# Side-chain changes in a minibinder against a Streptomyces TOBE domain-containing protein

The target is a TOBE domain-containing protein from Streptomyces.

Target sequence: MDPWLASFVGDAVFVPGTADKDVATTALGRIPLAAAPAGRREGLVFLRPEQLRLAEPDGADAEGVVTDVRFFGHDALVTVAVAGLDEPVDIRTAAPLRVEPGRRVGVRLTGEATLHPGTA

Starting binder sequence: SRELERIEARLSLILERLFDLLEEVAALAMEEGSKELTEIADELTDIYKRIKRIKNRVRAEIRRRAAQQ

The two are predicted to dock like this:
């Protein structure tokens, strides 16, 4: 991948999650797992920015505050500080958009994720 | 500066490549039930986070210089 293109992709996040069958529960919400572990499992859920969506705060599984917005032609990278997470998350979305730093937003997950069964 | 922007972009590419590798190692660790691969994935995760912090410092410097103009 061209380094310039990688700049607007955003950074992935690793969130603690608990898996029950084929669904993990995290501070960002619930998300299906590509491979279901046997029984209950704790681990890290690996999420790419394109797996997150901006939503209205009232209808979302997670709520946060926008800390940064960067524009890349028809796309934008929105950084959100989410309650319950130590680091902000990057969300890729289409531009134009009507969000600015300081605004409260909801966060919703899409797609499937990978669970890392880590010990730490 | 254009140089710092290019450095930030290269750090973003490194992070993207590292995440792809991390997903592969983590998936294999889970599939095999391997403690060693799990520990390797944990270390790669820590490295990812450190590089991300470095990239954030580069971005902060870019913003600082822009504010001085």
């Amino acid at each position: 991948m061209d380094p310039w293109l990688a700049s607007f992709v955003g950074d992935a996040v690793f969130v603690p999650g608990t898996a029950d069958k084929d669904v993990a529960t995290t501070a960002l919400g619930r998300i299906p797992l590509a491979a279901a572990p046997a029984g209950r499992r704790e681990g890290l859920v690996f999420l790419r920015p394109e797996q997150l969506r901006l939503a209205e705060p009232d209808g979302a599984d997670a709520e946060g505050v926008v800390t940064d917005v960067r524009f890349f032609g028809h796309d934008a990278l929105v950084t959100v500080a989410v309650a319950g997470l130590d680091e902000p998350v990057d969300i890729r979305t289409a531009a134009p958009l009507r969000v600015e730093p300081g605004r409260r937003v909801g966060v919703r997950l899409t797609g499937e994720a990978t669970l890392h069964p880590g010990t730490a | 500066s254009r140089e710092l922007e290019r450095i930030e972009a290269r750090l973003s590419l490194i992070l993207e490549r590292l995440f792809d590798l991390l997903e592969e190692v983590a998936a294999l660790a889970m599939e095999e039930g391997s403690k060693e691969l799990t520990e390797i994935a944990d270390e790669l995760t820590d490295i990812y986070k450190r590089i991300k912090r470095i990239k954030n410092r580069v971005r902060a410097e870019i913003r600082r210089r822009a504010a001085q103009q």

All structures and binding effects described here are computed rather than measured.

1. When introduced into the binder's first helix, D20Y is predicted to leave binding about the same. The aspartate forms a salt bridge with target R48, whereas the tyrosine finds no lasting partner. The bridge may be dispensable, or new packing elsewhere, such as binder S12 against target S7, may offset its loss. The starting design remains the running best.

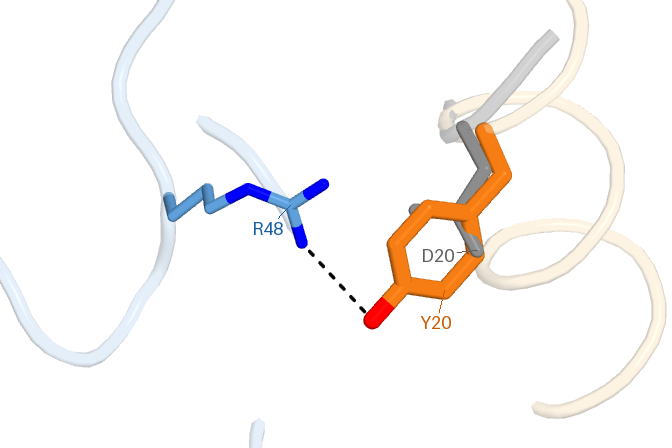
Binder change D20Y near target R48, with the old side chain in gray, the new one in orange and target residues in blue. These views use one predicted model apiece and draw its polar contacts as dashes; only those that persist from model to model count as bonds in the text.

2. Variant F19W shows a large loss in predicted affinity. Binder F19, in the first helix, lies against target A12, F14, F46 and R48; with tryptophan, the binder cannot be placed reliably on the target. The larger indole ring probably overfills a site suited to phenylalanine. The change is dropped.

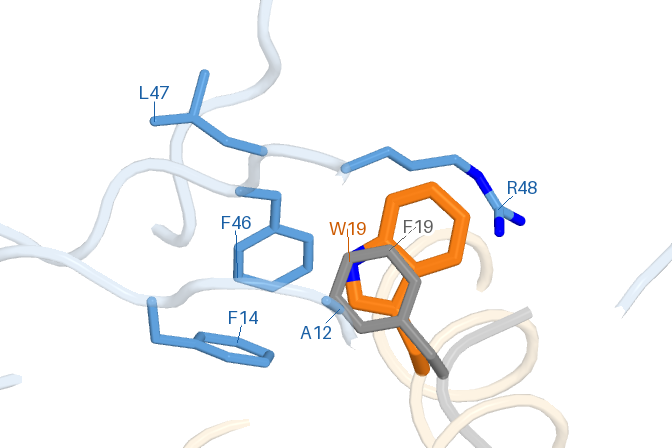
Binder change F19W with target A12, F14, F46 and R48.

3. In the calculations, K52F appears to compromise binding severely. This second-helix lysine rests against target D11 and pairs with target E87, and its replacement leaves no dependable model of the complex. A neutral, rigid ring is presumably a poor substitute for a flexible, positive side chain between acidic residues. Lysine stays.

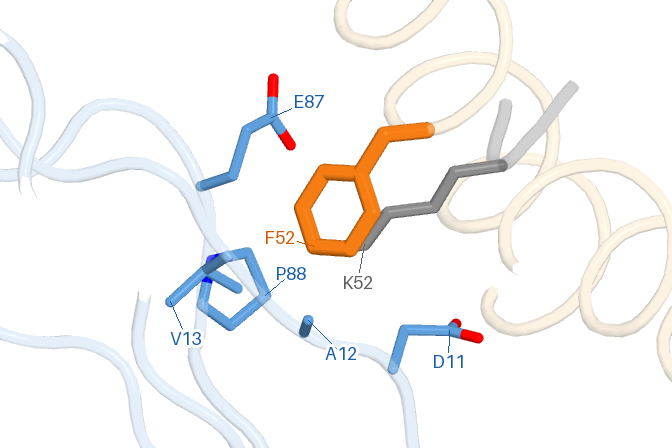
Binder change K52F with target D11, E87 and their neighbors.

4. Introducing K49S into the second helix has essentially no effect on predicted binding. Lysine and serine alike only graze target F14, which suggests that this position contributes little. The running best is unchanged.

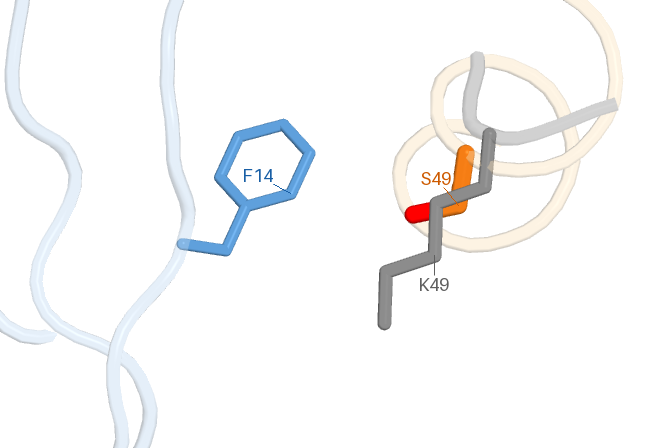
Binder change K49S beside target F14.

5. Candidate L13V shows no real change in computed affinity. In the first helix, the leucine packs against target M1 and A6, and the valine against target P3 and A6. The shorter aliphatic side chain seems to trade one nonpolar contact for another. Leucine is retained.

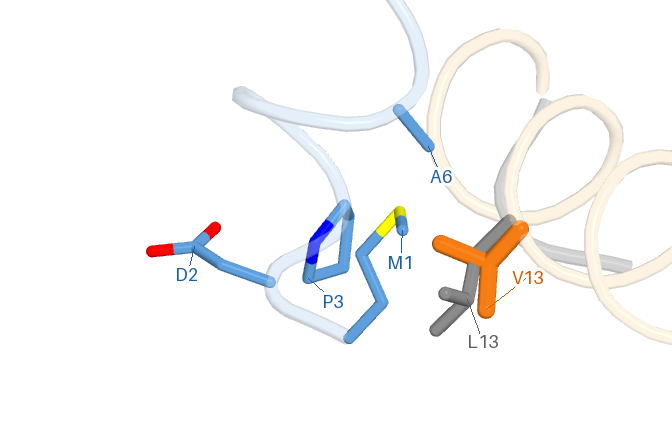
Binder change L13V with target M1, P3 and A6.

6. In the model, L22E appears to weaken binding. The first-helix leucine covers target F14 and F46. Glutamate keeps the F46 contact and hydrogen-bonds to target H116, but leaves F14, while binder D20 and E23 lose their salt bridges to target R48. Placing a charge against an aromatic surface probably costs more than the hydrogen bond returns. The change is discarded.

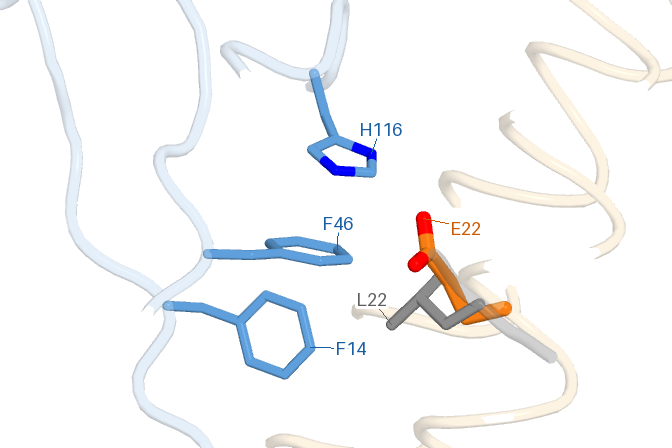
Binder change L22E with target F14, F46 and H116.

7. Introduced together, L22I and D46K are predicted to improve binding. Binder I22 keeps the packing against target F14 and F46, and neighboring binder E23 now also lies on F46. Binder position 46, in the second helix, has no persistent target contact as either aspartate or lysine. Isoleucine may seat the helix better, or the charge reversal may act indirectly, but neither change is tested alone. Both enter the new running best.

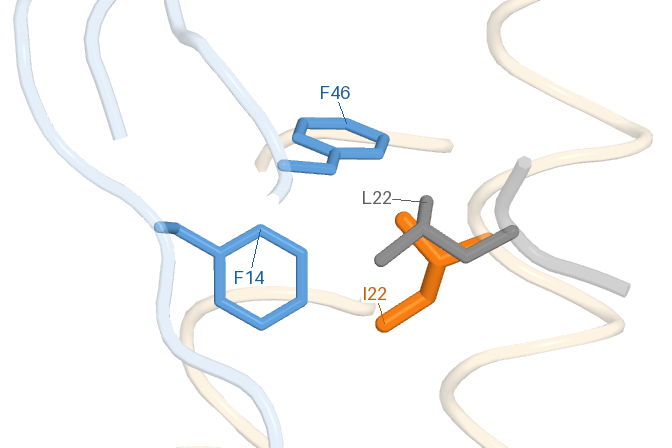
Binder change L22I with target F14 and F46.

8. Variant A27I shows a loss in predicted affinity. Both side chains at this first-helix position merely brush target H116, and binder M30 loses its contact with target T114. The added bulk may displace this end of the helix, though the contacts offer only a weak explanation. Alanine stays.

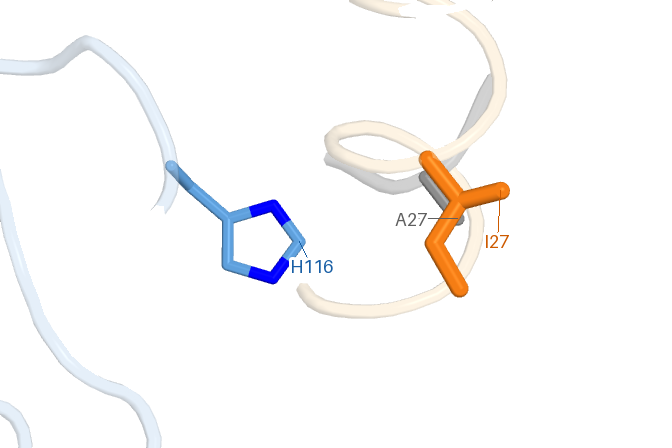
Binder change A27I near target H116.

9. By computation, L13F appears to compromise binding greatly. In the running best, binder L13 packs against target M1, P3 and A6, but phenylalanine holds none of these contacts. Binder R10 also leaves target P3, and binder M30 leaves target T114 and P117. Since valine is tolerated, the site probably accepts aliphatic side chains but cannot accommodate the ring. The change is rejected.

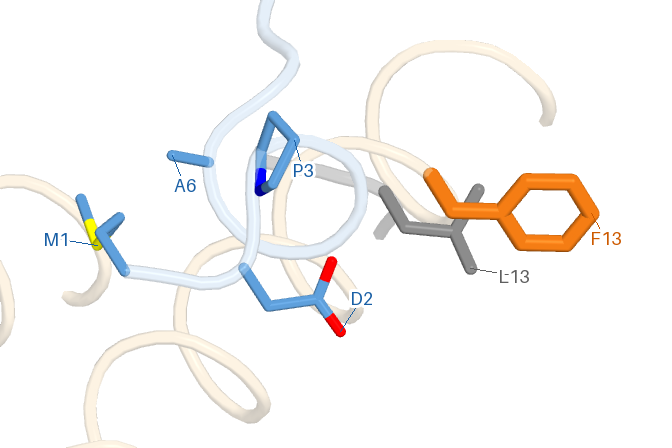
Binder change L13F with target M1, P3 and A6.

10. When introduced into the second helix, T45V improves predicted binding. The threonine touches target F14 and A120; the valine touches target F14 and L44, and binder K52 gains a hydrogen bond to the backbone of target A12. Valine has nearly the shape of threonine, with a methyl in place of the hydroxyl, so the gain likely reflects a better match to nonpolar neighbors. This candidate becomes the running best.

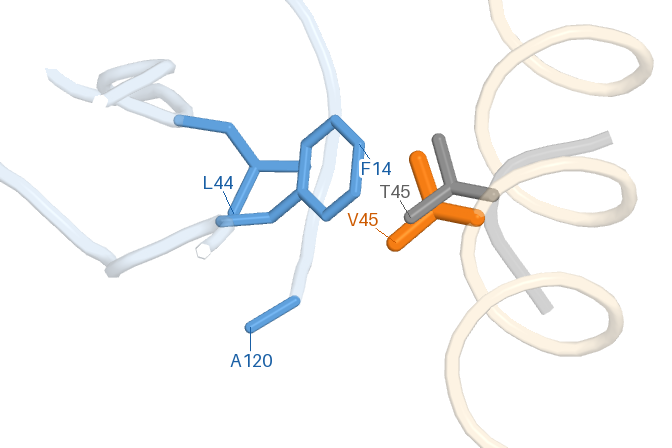
Binder change T45V with target F14, L44 and A120.

11. The candidate combining T38S and V45I, both in the second helix, shows little change in predicted affinity. Binder T38 rests on target P117, whereas serine only skims P117 and H116. Binder I45 adds target F46 to the valine's contacts with F14 and L44, but binder K52 loses its hydrogen bond to the target A12 backbone. Gains and losses may cancel, or each may be minor. Neither change is kept.

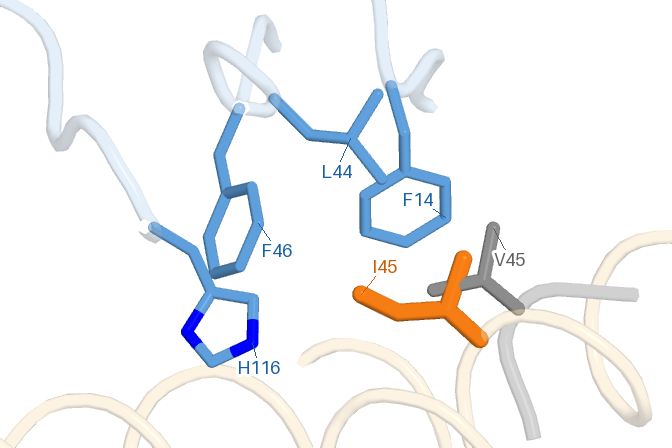
Binder change V45I with target F14, L44, F46 and H116.

12. In the calculations, D20H appears to boost binding. The salt bridge from binder D20 to target R48 disappears, and the histidine makes no stable target contact, so the contacts do not explain the gain. Tyrosine also removes this bridge, in the starting design, without a predicted benefit, so losing the acid is not a sufficient explanation either. D20H joins the running best.

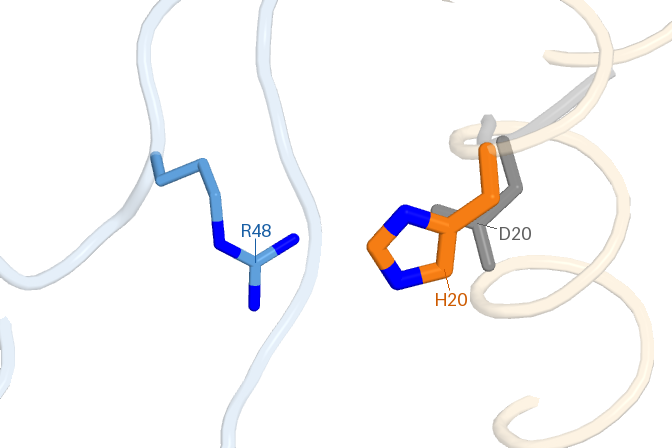
Binder change D20H near target R48.

13. Introducing L15R and M30W into the first helix is predicted to impair binding severely. Binder L15 scarcely reaches target D11, while the arginine forms a salt bridge with it. Binder M30 packs against target T114 and P117, and the tryptophan keeps only P117. Meanwhile, binder F19 loses target F46 and R48, and binder E16 loses its salt bridge to R48. The new ion pair seemingly cannot repay the disturbed packing, although neither change can be blamed individually. Both are dropped.

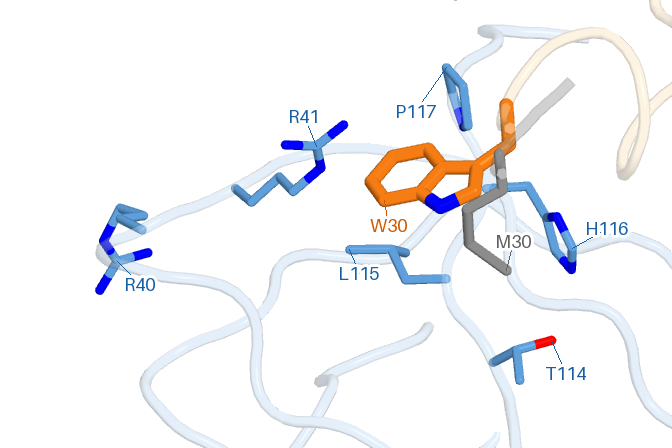
Binder change M30W with target T114, P117 and surrounding residues.

14. Variant V45I, now on its own, shows no appreciable change in computed affinity. The isoleucine keeps target F14 and L44 and also reaches target F46 and A120. However, binder M30 leaves target T114, binder T38 leaves target P117, and binder K52 again loses its hydrogen bond to the target A12 backbone. The extra carbon seems to redistribute contacts without net benefit. Valine stays.

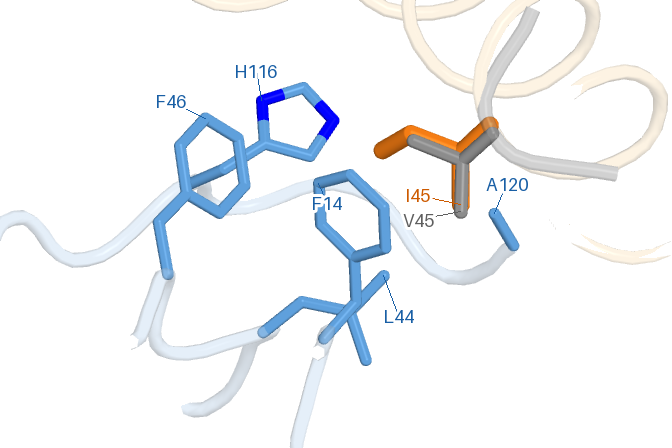
Binder change V45I with target F14, L44, F46, H116 and A120.

15. In the model, E23S appears to compromise binding heavily. This first-helix glutamate lies against target F46, which serine hardly reaches, and binder M30, T38 and D42 lose packing along the target's C-terminal loop. The glutamate's methylene groups may help cover the aromatic ring, and serine's lower helix propensity could add to the cost. The change is discarded.

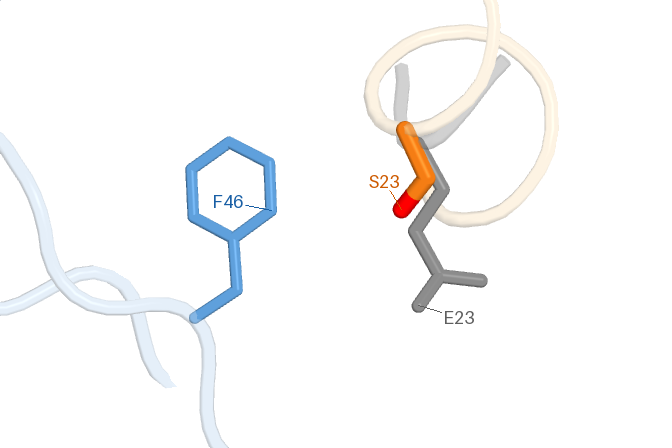
Binder change E23S beside target F46.

16. When introduced into the first helix, R10H has little effect on predicted binding. Arginine and histidine both pack against target P3, suggesting that this contact does not require a long, charged side chain. Arginine is retained.

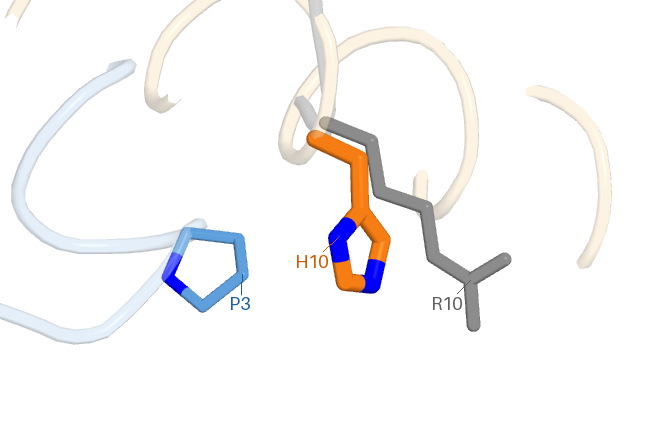
Binder change R10H beside target P3.

The best design overall is candidate 12, which carries D20H, L22I, T45V and D46K. It is predicted to bind far better than the starting design, and its interface is modelled with confidence.

Final binder sequence: SRELERIEARLSLILERLFHLIEEVAALAMEEGSKELTEIADELVKIYKRIKRIKNRVRAEIRRRAAQQ

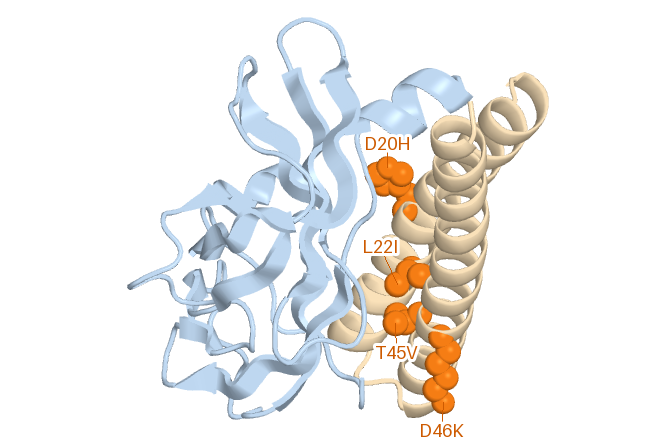
The final complex, with the target in pale blue, the binder in pale orange and the side chains that differ from the start as orange spheres.

The predictions favor a binder that covers the target's strand residues F14, L44 and F46 with well-fitted, mostly nonpolar side chains. That means phenylalanine at binder position 19, an aliphatic residue at 22, and valine or isoleucine at 45, with the long side chain of binder E23 lying against target F46. At the target's N-terminus, M1, P3 and A6 suit leucine or valine at binder position 13.

Around this core, the models favor lysine at binder position 52, beside target D11 and E87, and histidine at 20, for reasons that remain unclear. Binder M30, T38 and D42 hold the target's C-terminal loop, while binder E8, E16, K55, R59 and R63 supply salt bridges whose individual worth is untested. Binder positions 10 and 49 tolerate the replacements tried.

The predictions argue against larger rings at binder position 19, phenylalanine at 13 or 52, an acid at 22, added bulk at 27, serine at 23, and the combination of L15R with M30W. On this target, they reward preserved packing more consistently than additional polar contacts.